# Side-chain substitutions in a minibinder against UPF0102 protein BHV63_08070

The site on UPF0102 protein BHV63_08070, from Rikenellaceae, mixes nonpolar side chains with charged ones. A binder must cover the former without stranding the latter away from water or a partner. Every structure and outcome here is a computed prediction, and none has been measured experimentally.

Target sequence, possibly one domain of the protein: MSRTGELGAAGEELAVAWLRAHGFIIMDRNWRMGRYELDIVAARGDRVHFVEVKLRREGGLTRPEEAMTPAKGRALLRAANCYIETCGVMLDCQIDLIAVEYAPDGSTEVRYVPDAVTLRW

Starting minibinder: DREKRIMKQALLLAVKAEKRKKPSELTESQIKPVVRKFMKDNGLDPEKESEFLKDFLEFRKEL

A model of the two together, with the target as the first chain:
């Protein structure tokens, strides 16, 4: 049993709780199809959000934008497109980031970064 | 209302994603576990699963 797995699960639960508190409806969690992975798929209004959850420990904060590398952004875009095609999503979509930080004193901070993927061709 | 419609659309997409089939091609028993998971993920009362499932099946229209 991995402590990293426990922290990952707890962090995802905090992200889900944050999303629900802010009017999102959870469509799916840990969606996988082949090599494609999406942490959370949620809806709010007439829009589908693919939400990547980034976990950090020990209180050091980086800006959420800095946590989204170009390679990760491309992987998320491909996974999102796979979901859209497979499920026949007709709504507008975007890819967001939620950063969850665990401080040494046990407190947590949740940061929401809408439209975090900036891939342009 | 609009929020209720969005919830039903979200569930429809979740069913499609999980079963990779048109919802009209699925039995109630195949849909039920997806509805249960959806309700759990959204903090809905599990004791209302049957009512929620029935409401979704009506939303599906033609079965």
């Amino acid at each position: 049993m991995s402590r990293t797995g426990e922290l990952g699960a707890a962090g995802e639960e905090l992200a889900v709780a944050w999303l629900r508190a802010h009017g999102f409806i959870i469509m799916d969690r840990n969606w996988r199809m082949g090599r494609y992975e999406l942490d959370i798929v949620a809806a709010r209004g007439d829009r589908v959000h693919f939400v990547e959850v980034k976990l950090r420990r020990e209180g050091g904060l980086t800006r959420p934008e800095e946590a989204m590398t170009p390679a990760k952004g491309r992987a998320l875009l491909r996974a999102a497109n796979c979901y859209i095609e497979t499920c026949g999503v007709m709504l507008d979509c975007q890819i967001d980031l939620i950063a969850v930080e665990y401080a040494p004193d046990g407190s947590t901070e949740v940061r929401y970064v809408p439209d975090a993927v900036t891939l342009r061709w | 209302d609009r929020e209720k419609r969005i919830m039903k659309q979200a569930l429809l997409l979740a069913v499609k994603a999980e079963k990779r089939k048109k919802p009209s091609e699925l039995t109630e028993s195949q849909i039920k576990p997806v509805v249960r998971k959806f309700m759990k993920d959204n903090g809905l009362d599990p004791e209302k699963e049957s009512e929620f499932l029935k409401d979704f099946l009506e939303f599906r229209k033609e079965l």

Each round modifies the incumbent, the best design so far, and is judged against it. All substitutions are in the binder.

## Round 1: D to S at position 41, N to Y at position 42

In helix 2, D41 forms a salt bridge with target R29, and N42 hydrogen-bonds to the target I26 backbone. Both also lie against I26. The pair is predicted to be very harmful. No reliable pose emerges, plausibly because serine lacks the charge and tyrosine cannot reproduce the short amide's geometry.

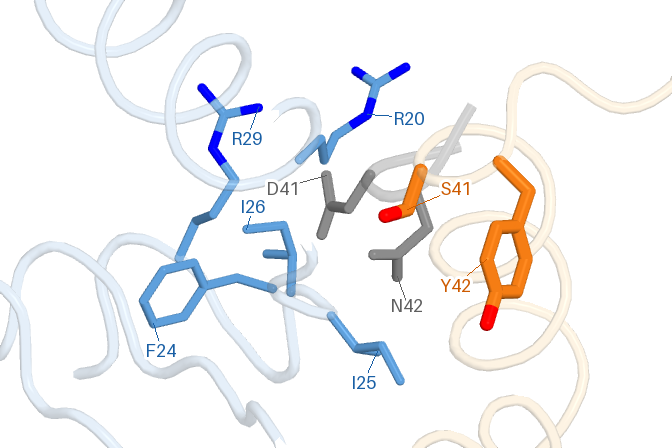
D41S and N42Y overlaid on the earlier pose near target I26 and R29, with old side chains gray, new ones orange and target residues blue. Dashes in these pictures mark polar contacts in a single prediction; some don't hold up in repeat predictions, and the text doesn't count them.

## Round 2: F to R at position 38, D to G at position 41

F38 rests on target I25, while D41 pairs with target R29. By the score, the variant is far inferior, and its placement is uncertain. Arginine brings charge to a nonpolar contact, and glycine may loosen the helix as well as removing the salt bridge.

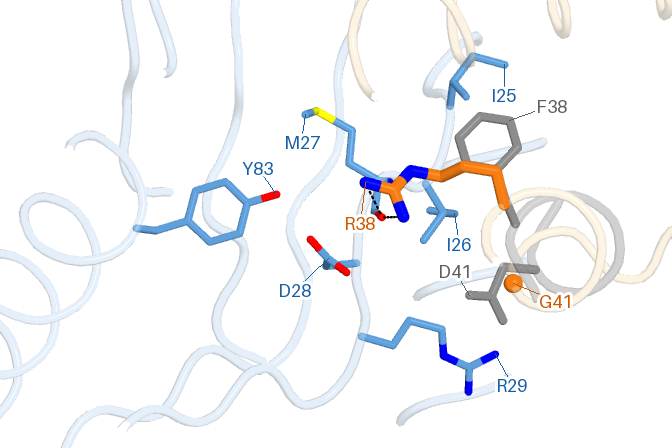
F38R and D41G near target I25, I26 and R29.

## Round 3: K to E at position 37, F to N at position 38

K37 makes a salt bridge with target D28, and F38 covers target I25. These substitutions are predicted to be strongly harmful, leaving no dependable pose. Glutamate would face a like charge, and asparagine offers little nonpolar surface.

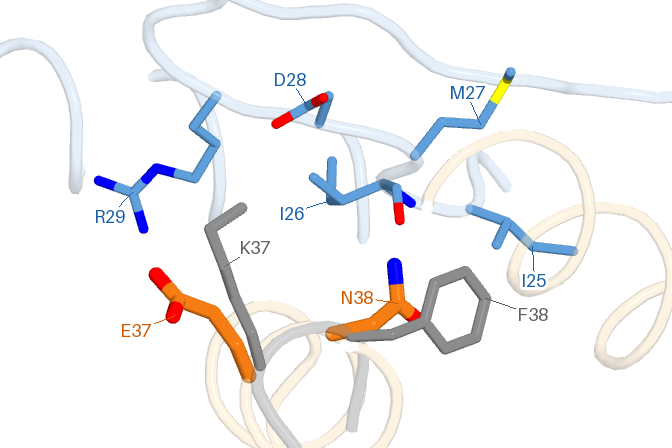
K37E and F38N overlaid on the earlier pose near target I25 and D28.

## Round 4: K to R at position 16, F to W at position 38

K16, in helix 1, lies against target C87, and F38 against target I25. The result is inferior by the score, with binding geometry unresolved. Both changes conserve chemical class, although tryptophan may be too bulky here.

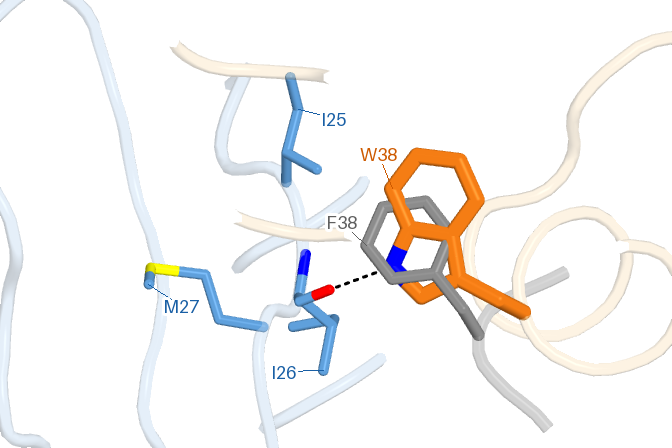
F38W near target I25, I26 and M27.

## Round 5: L to T at position 13, N to V at position 42

L13 spans target M27, C87 and V89, and N42 bonds to the target I26 backbone. The prediction is one of severe harm, with no trustworthy pose. Threonine has less nonpolar reach, and valine's side chain cannot hydrogen-bond, so either could contribute.

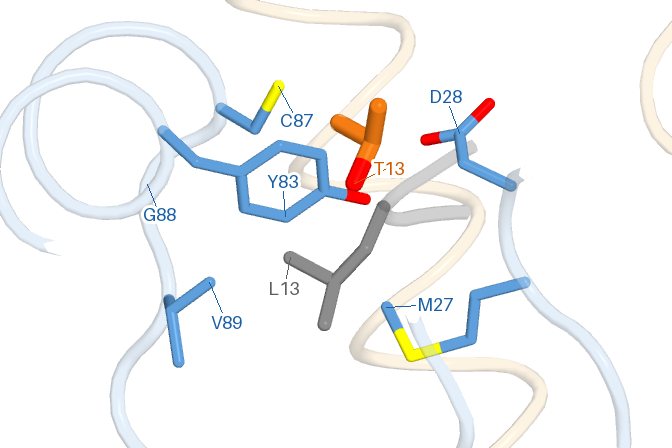
L13T near target M27, C87 and V89.

## Round 6: N to K at position 42, G to Q at position 43

N42 engages target I26, while loop residue G43 grazes target R20. The variant is inferior by the score and cannot be placed reliably. Lysine may be repelled by that arginine, and glutamine may not tolerate glycine's backbone conformation.

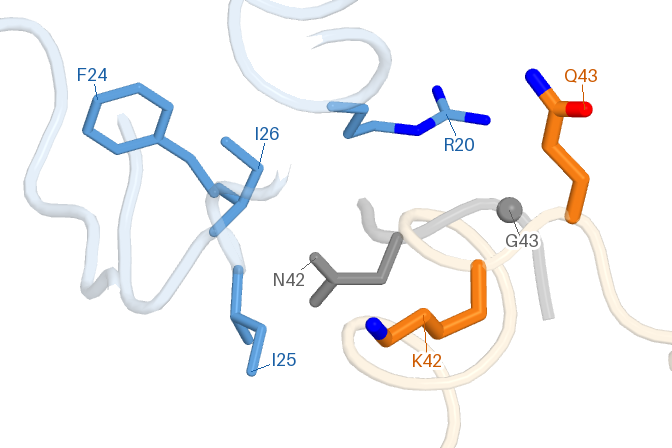
N42K and G43Q overlaid on the earlier pose near target R20 and I26.

## Round 7: K to E at position 16, A to L at position 17

K16 contacts target C87, and A17 meets target Y83. Together the changes are predicted to be harmful, and the pose becomes uncertain. Leucine may crowd a space suited to alanine, though the charge reversal could also matter.

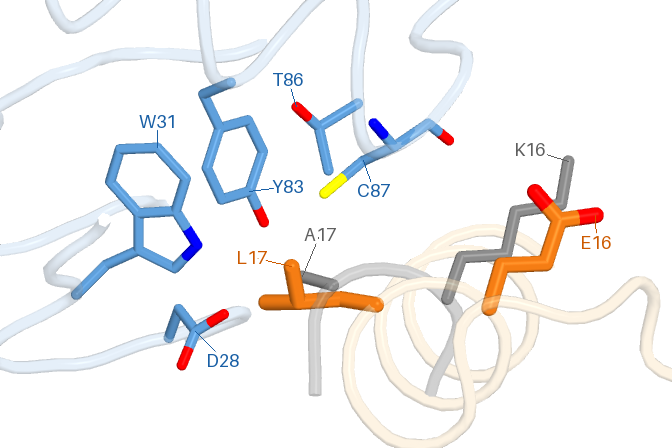
K16E and A17L near target Y83, T86 and C87.

## Round 8: L to A at position 13, N to S at position 42

L13 covers target M27, C87 and V89, and N42 reaches the target I26 backbone. This design is far inferior by the score and lacks a credible pose. Both replacements are shorter and may fall short of their partners.

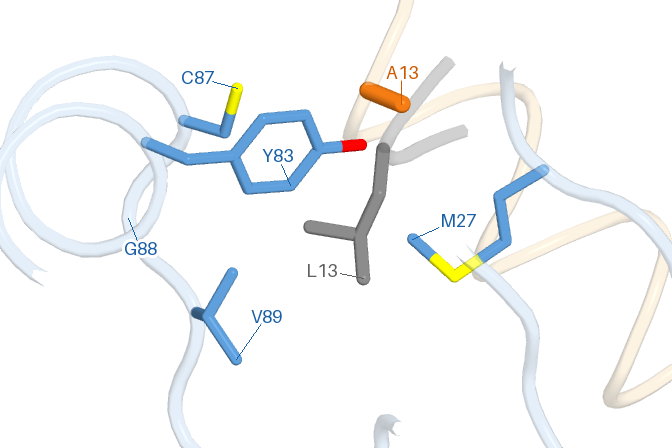
L13A overlaid on the earlier pose near target M27, C87 and V89.

## Round 9: R to L at position 20, D to R at position 41

The binder's loop residue R20 brushes target M33 and T86, while D41 pairs with target R29. The combination is predicted to be harmful, with no settled pose. Arginine facing arginine is a plausible cause, although the leucine is not tested separately.

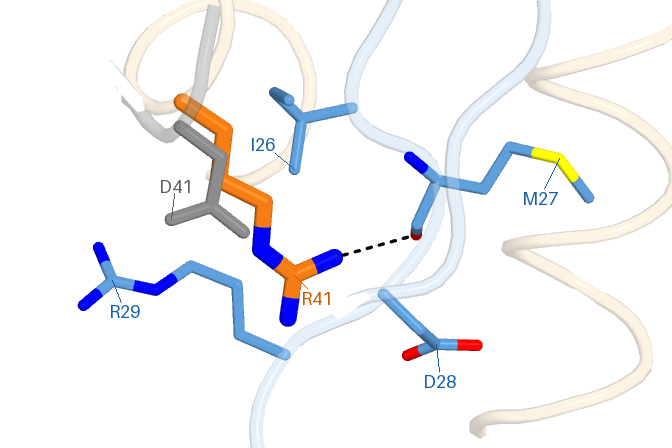
D41R near target I26, D28 and R29.

## Round 10: L to P at position 13, D to N at position 41

L13 sits on target M27, C87 and V89, and D41 complements target R29. By the score the variant is inferior, and its pose is unreliable. Proline probably distorts helix 1, while asparagine keeps aspartate's shape without its charge.

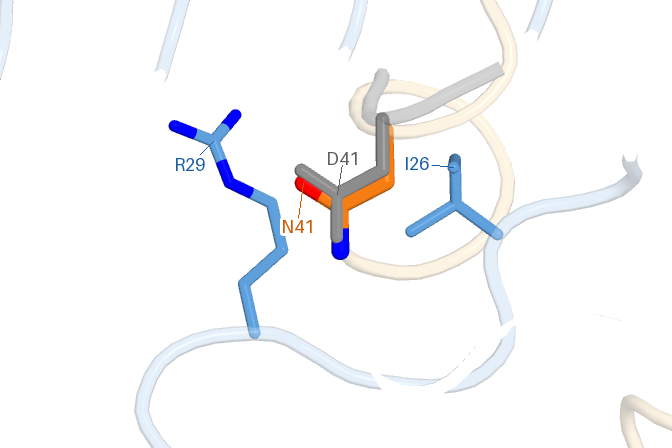
D41N beside target I26 and R29.

## Round 11: I to Y at position 6, A to V at position 10

In helix 1, I6 touches target I25 and G45, and A10 touches target M27. The variant is far superior by the score and becomes the incumbent.

Y6 lies against target I25, R44 and G45 and hydrogen-bonds to the backbones of the last two. V10 reaches target I25 and A43 as well as M27. Fuller packing and added backbone bonds probably explain the gain, though the two substitutions are not separated.

Elsewhere, binder A17 settles against target C87, and binder R20 against target T86. Binder R2 loses its salt bridge to target D46, while binder M7 and L13 leave target I25 and V89, respectively.

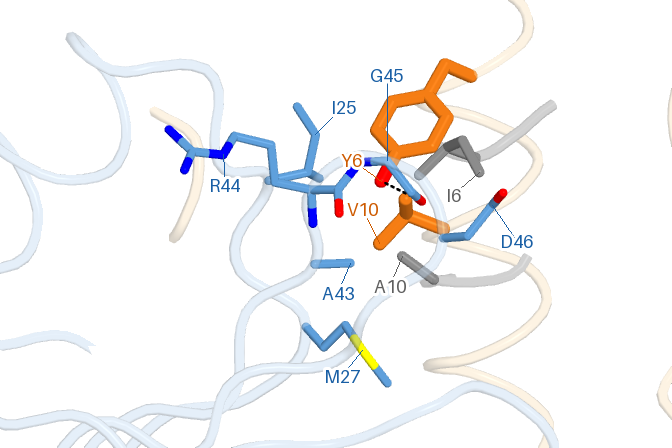
I6Y and A10V near target I25, M27, A43, R44 and G45.

## Round 12: K to R at position 16, K to A at position 21

In the incumbent, K16 hydrogen-bonds to the target G88 backbone, and loop residue K21 has no persistent partner. The pair is predicted to be helpful and is carried forward. R16 only skims target C87 and G88, and A21 makes no lasting contact, so the contacts do not explain the gain. R16 also appears in round 4, suggesting that the outcome depends on the accompanying changes.

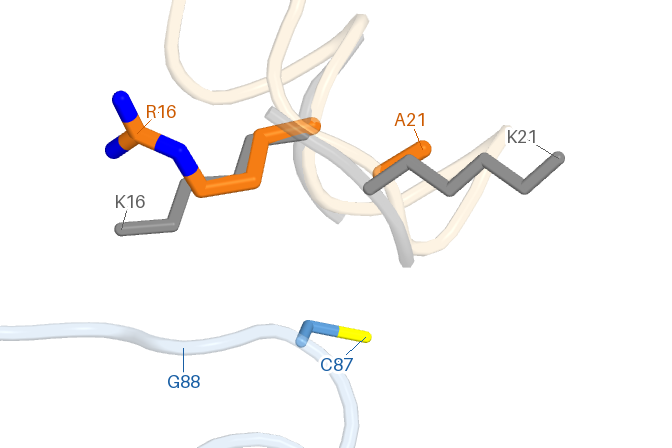
K16R and K21A, with target C87 and G88.

## Round 13: A to V at position 17, V to R at position 34

A17 rests on target C87, while V34, in helix 2, has no regular target contact. These changes are predicted to be very harmful, and no reliable pose remains. Valine, like leucine earlier, may be too large at position 17, but R34 could instead disturb the binder's fold.

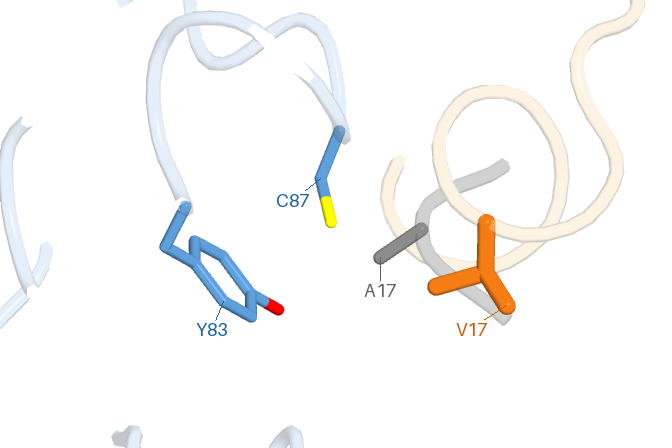
A17V overlaid on the earlier pose near target Y83 and C87.

## Round 14: A to T at position 14, V to R at position 34

A14 contacts target M27, and V34 has no stable target partner. The variant is inferior by the score. T14 keeps the M27 contact and R34 gains none, leaving the decline unexplained at the interface.

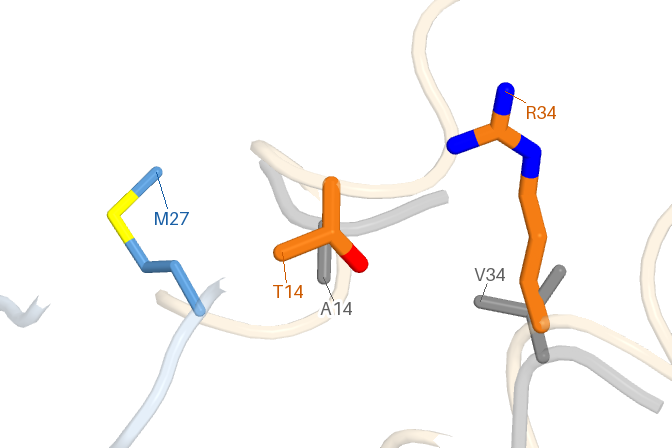
A14T and V34R, with target M27.

## Round 15: A to T at position 14, L to Q at position 63

A14 lies against target M27, while the terminal L63 makes no sustained target contact. Predicted to be helpful, both substitutions enter the incumbent. T14 retains target M27, binder L13 loses it, and Q63 finds no partner, so the contacts offer no clear cause. Threonine is evidently tolerated, which suggests that R34 is the liability in round 14.

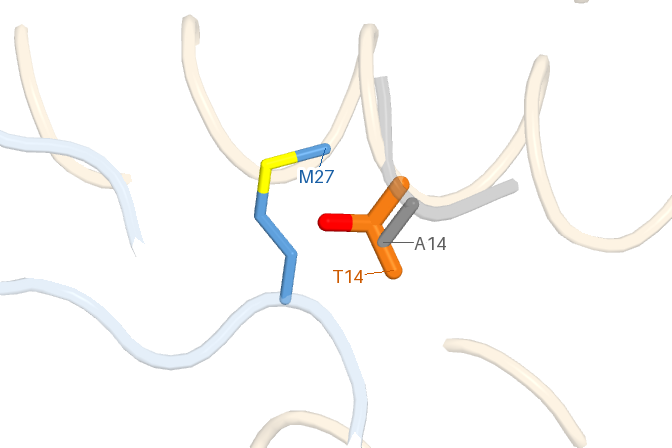
A14T beside target M27.

## Round 16: Y to M at position 6, R to M at position 16

Y6 contacts target I25 and bonds to the target R44 and G45 backbones, while R16 grazes target C87 and G88. By the score the variant is far inferior. M6 and M16 only brush target I25 and C87, respectively, although binder M7 regains I25. Losing tyrosine's ring and hydrogen bonds is the likelier cause, since R16 has little contact to lose.

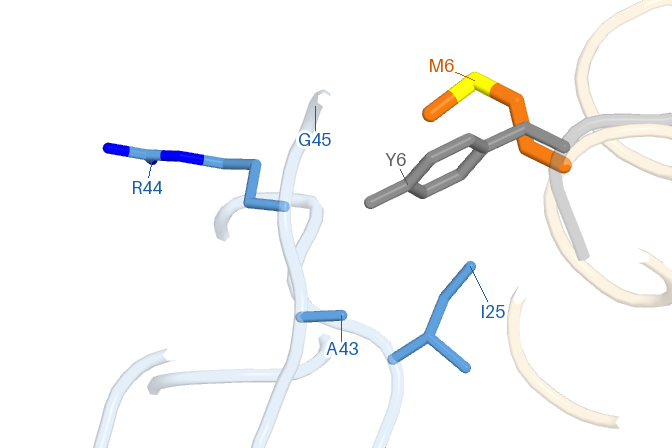
Y6M near target I25, R44 and G45.

## The final design and what the target wants

The best design is that of round 15, combining the substitutions of rounds 11, 12 and 15. It is far superior to the start by the score, and its interface is predicted with confidence.

Final sequence: DREKRYMKQVLLLTVRAEKRAKPSELTESQIKPVVRKFMKDNGLDPEKESEFLKDFLEFRKEQ

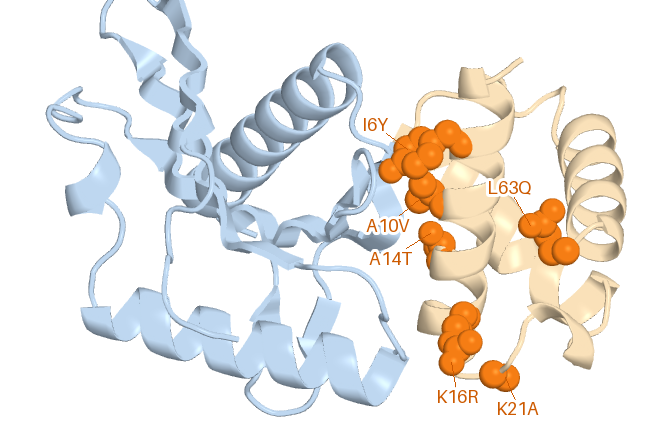
The whole final complex, with the target pale blue, the binder pale orange and side chains that differ from the start as orange spheres.

On helix 1, the predictions favor tyrosine at position 6, covering target I25 and bonding to the target R44 and G45 backbones. They also favor compact side chains further along: V10 against target I25 and A43, T14 against target M27, and A17 against target C87. Binder R20 adds contact with target T86.

On helix 2, they favor a positive charge at position 37 for target D28, phenylalanine at 38 for target I25, aspartate at 41 beside target R29, and asparagine at 42 for the target I26 backbone. Binder E18 stays near the like-charged target D28, and no round tests it.

The predictions argue against reversing the charge at 37 or 41, enlarging A17, shrinking L13 in the starting design, placing arginine at 34, or replacing Y6, F38 or N42. Because every substitution is tested in a pair, these individual preferences remain inferences.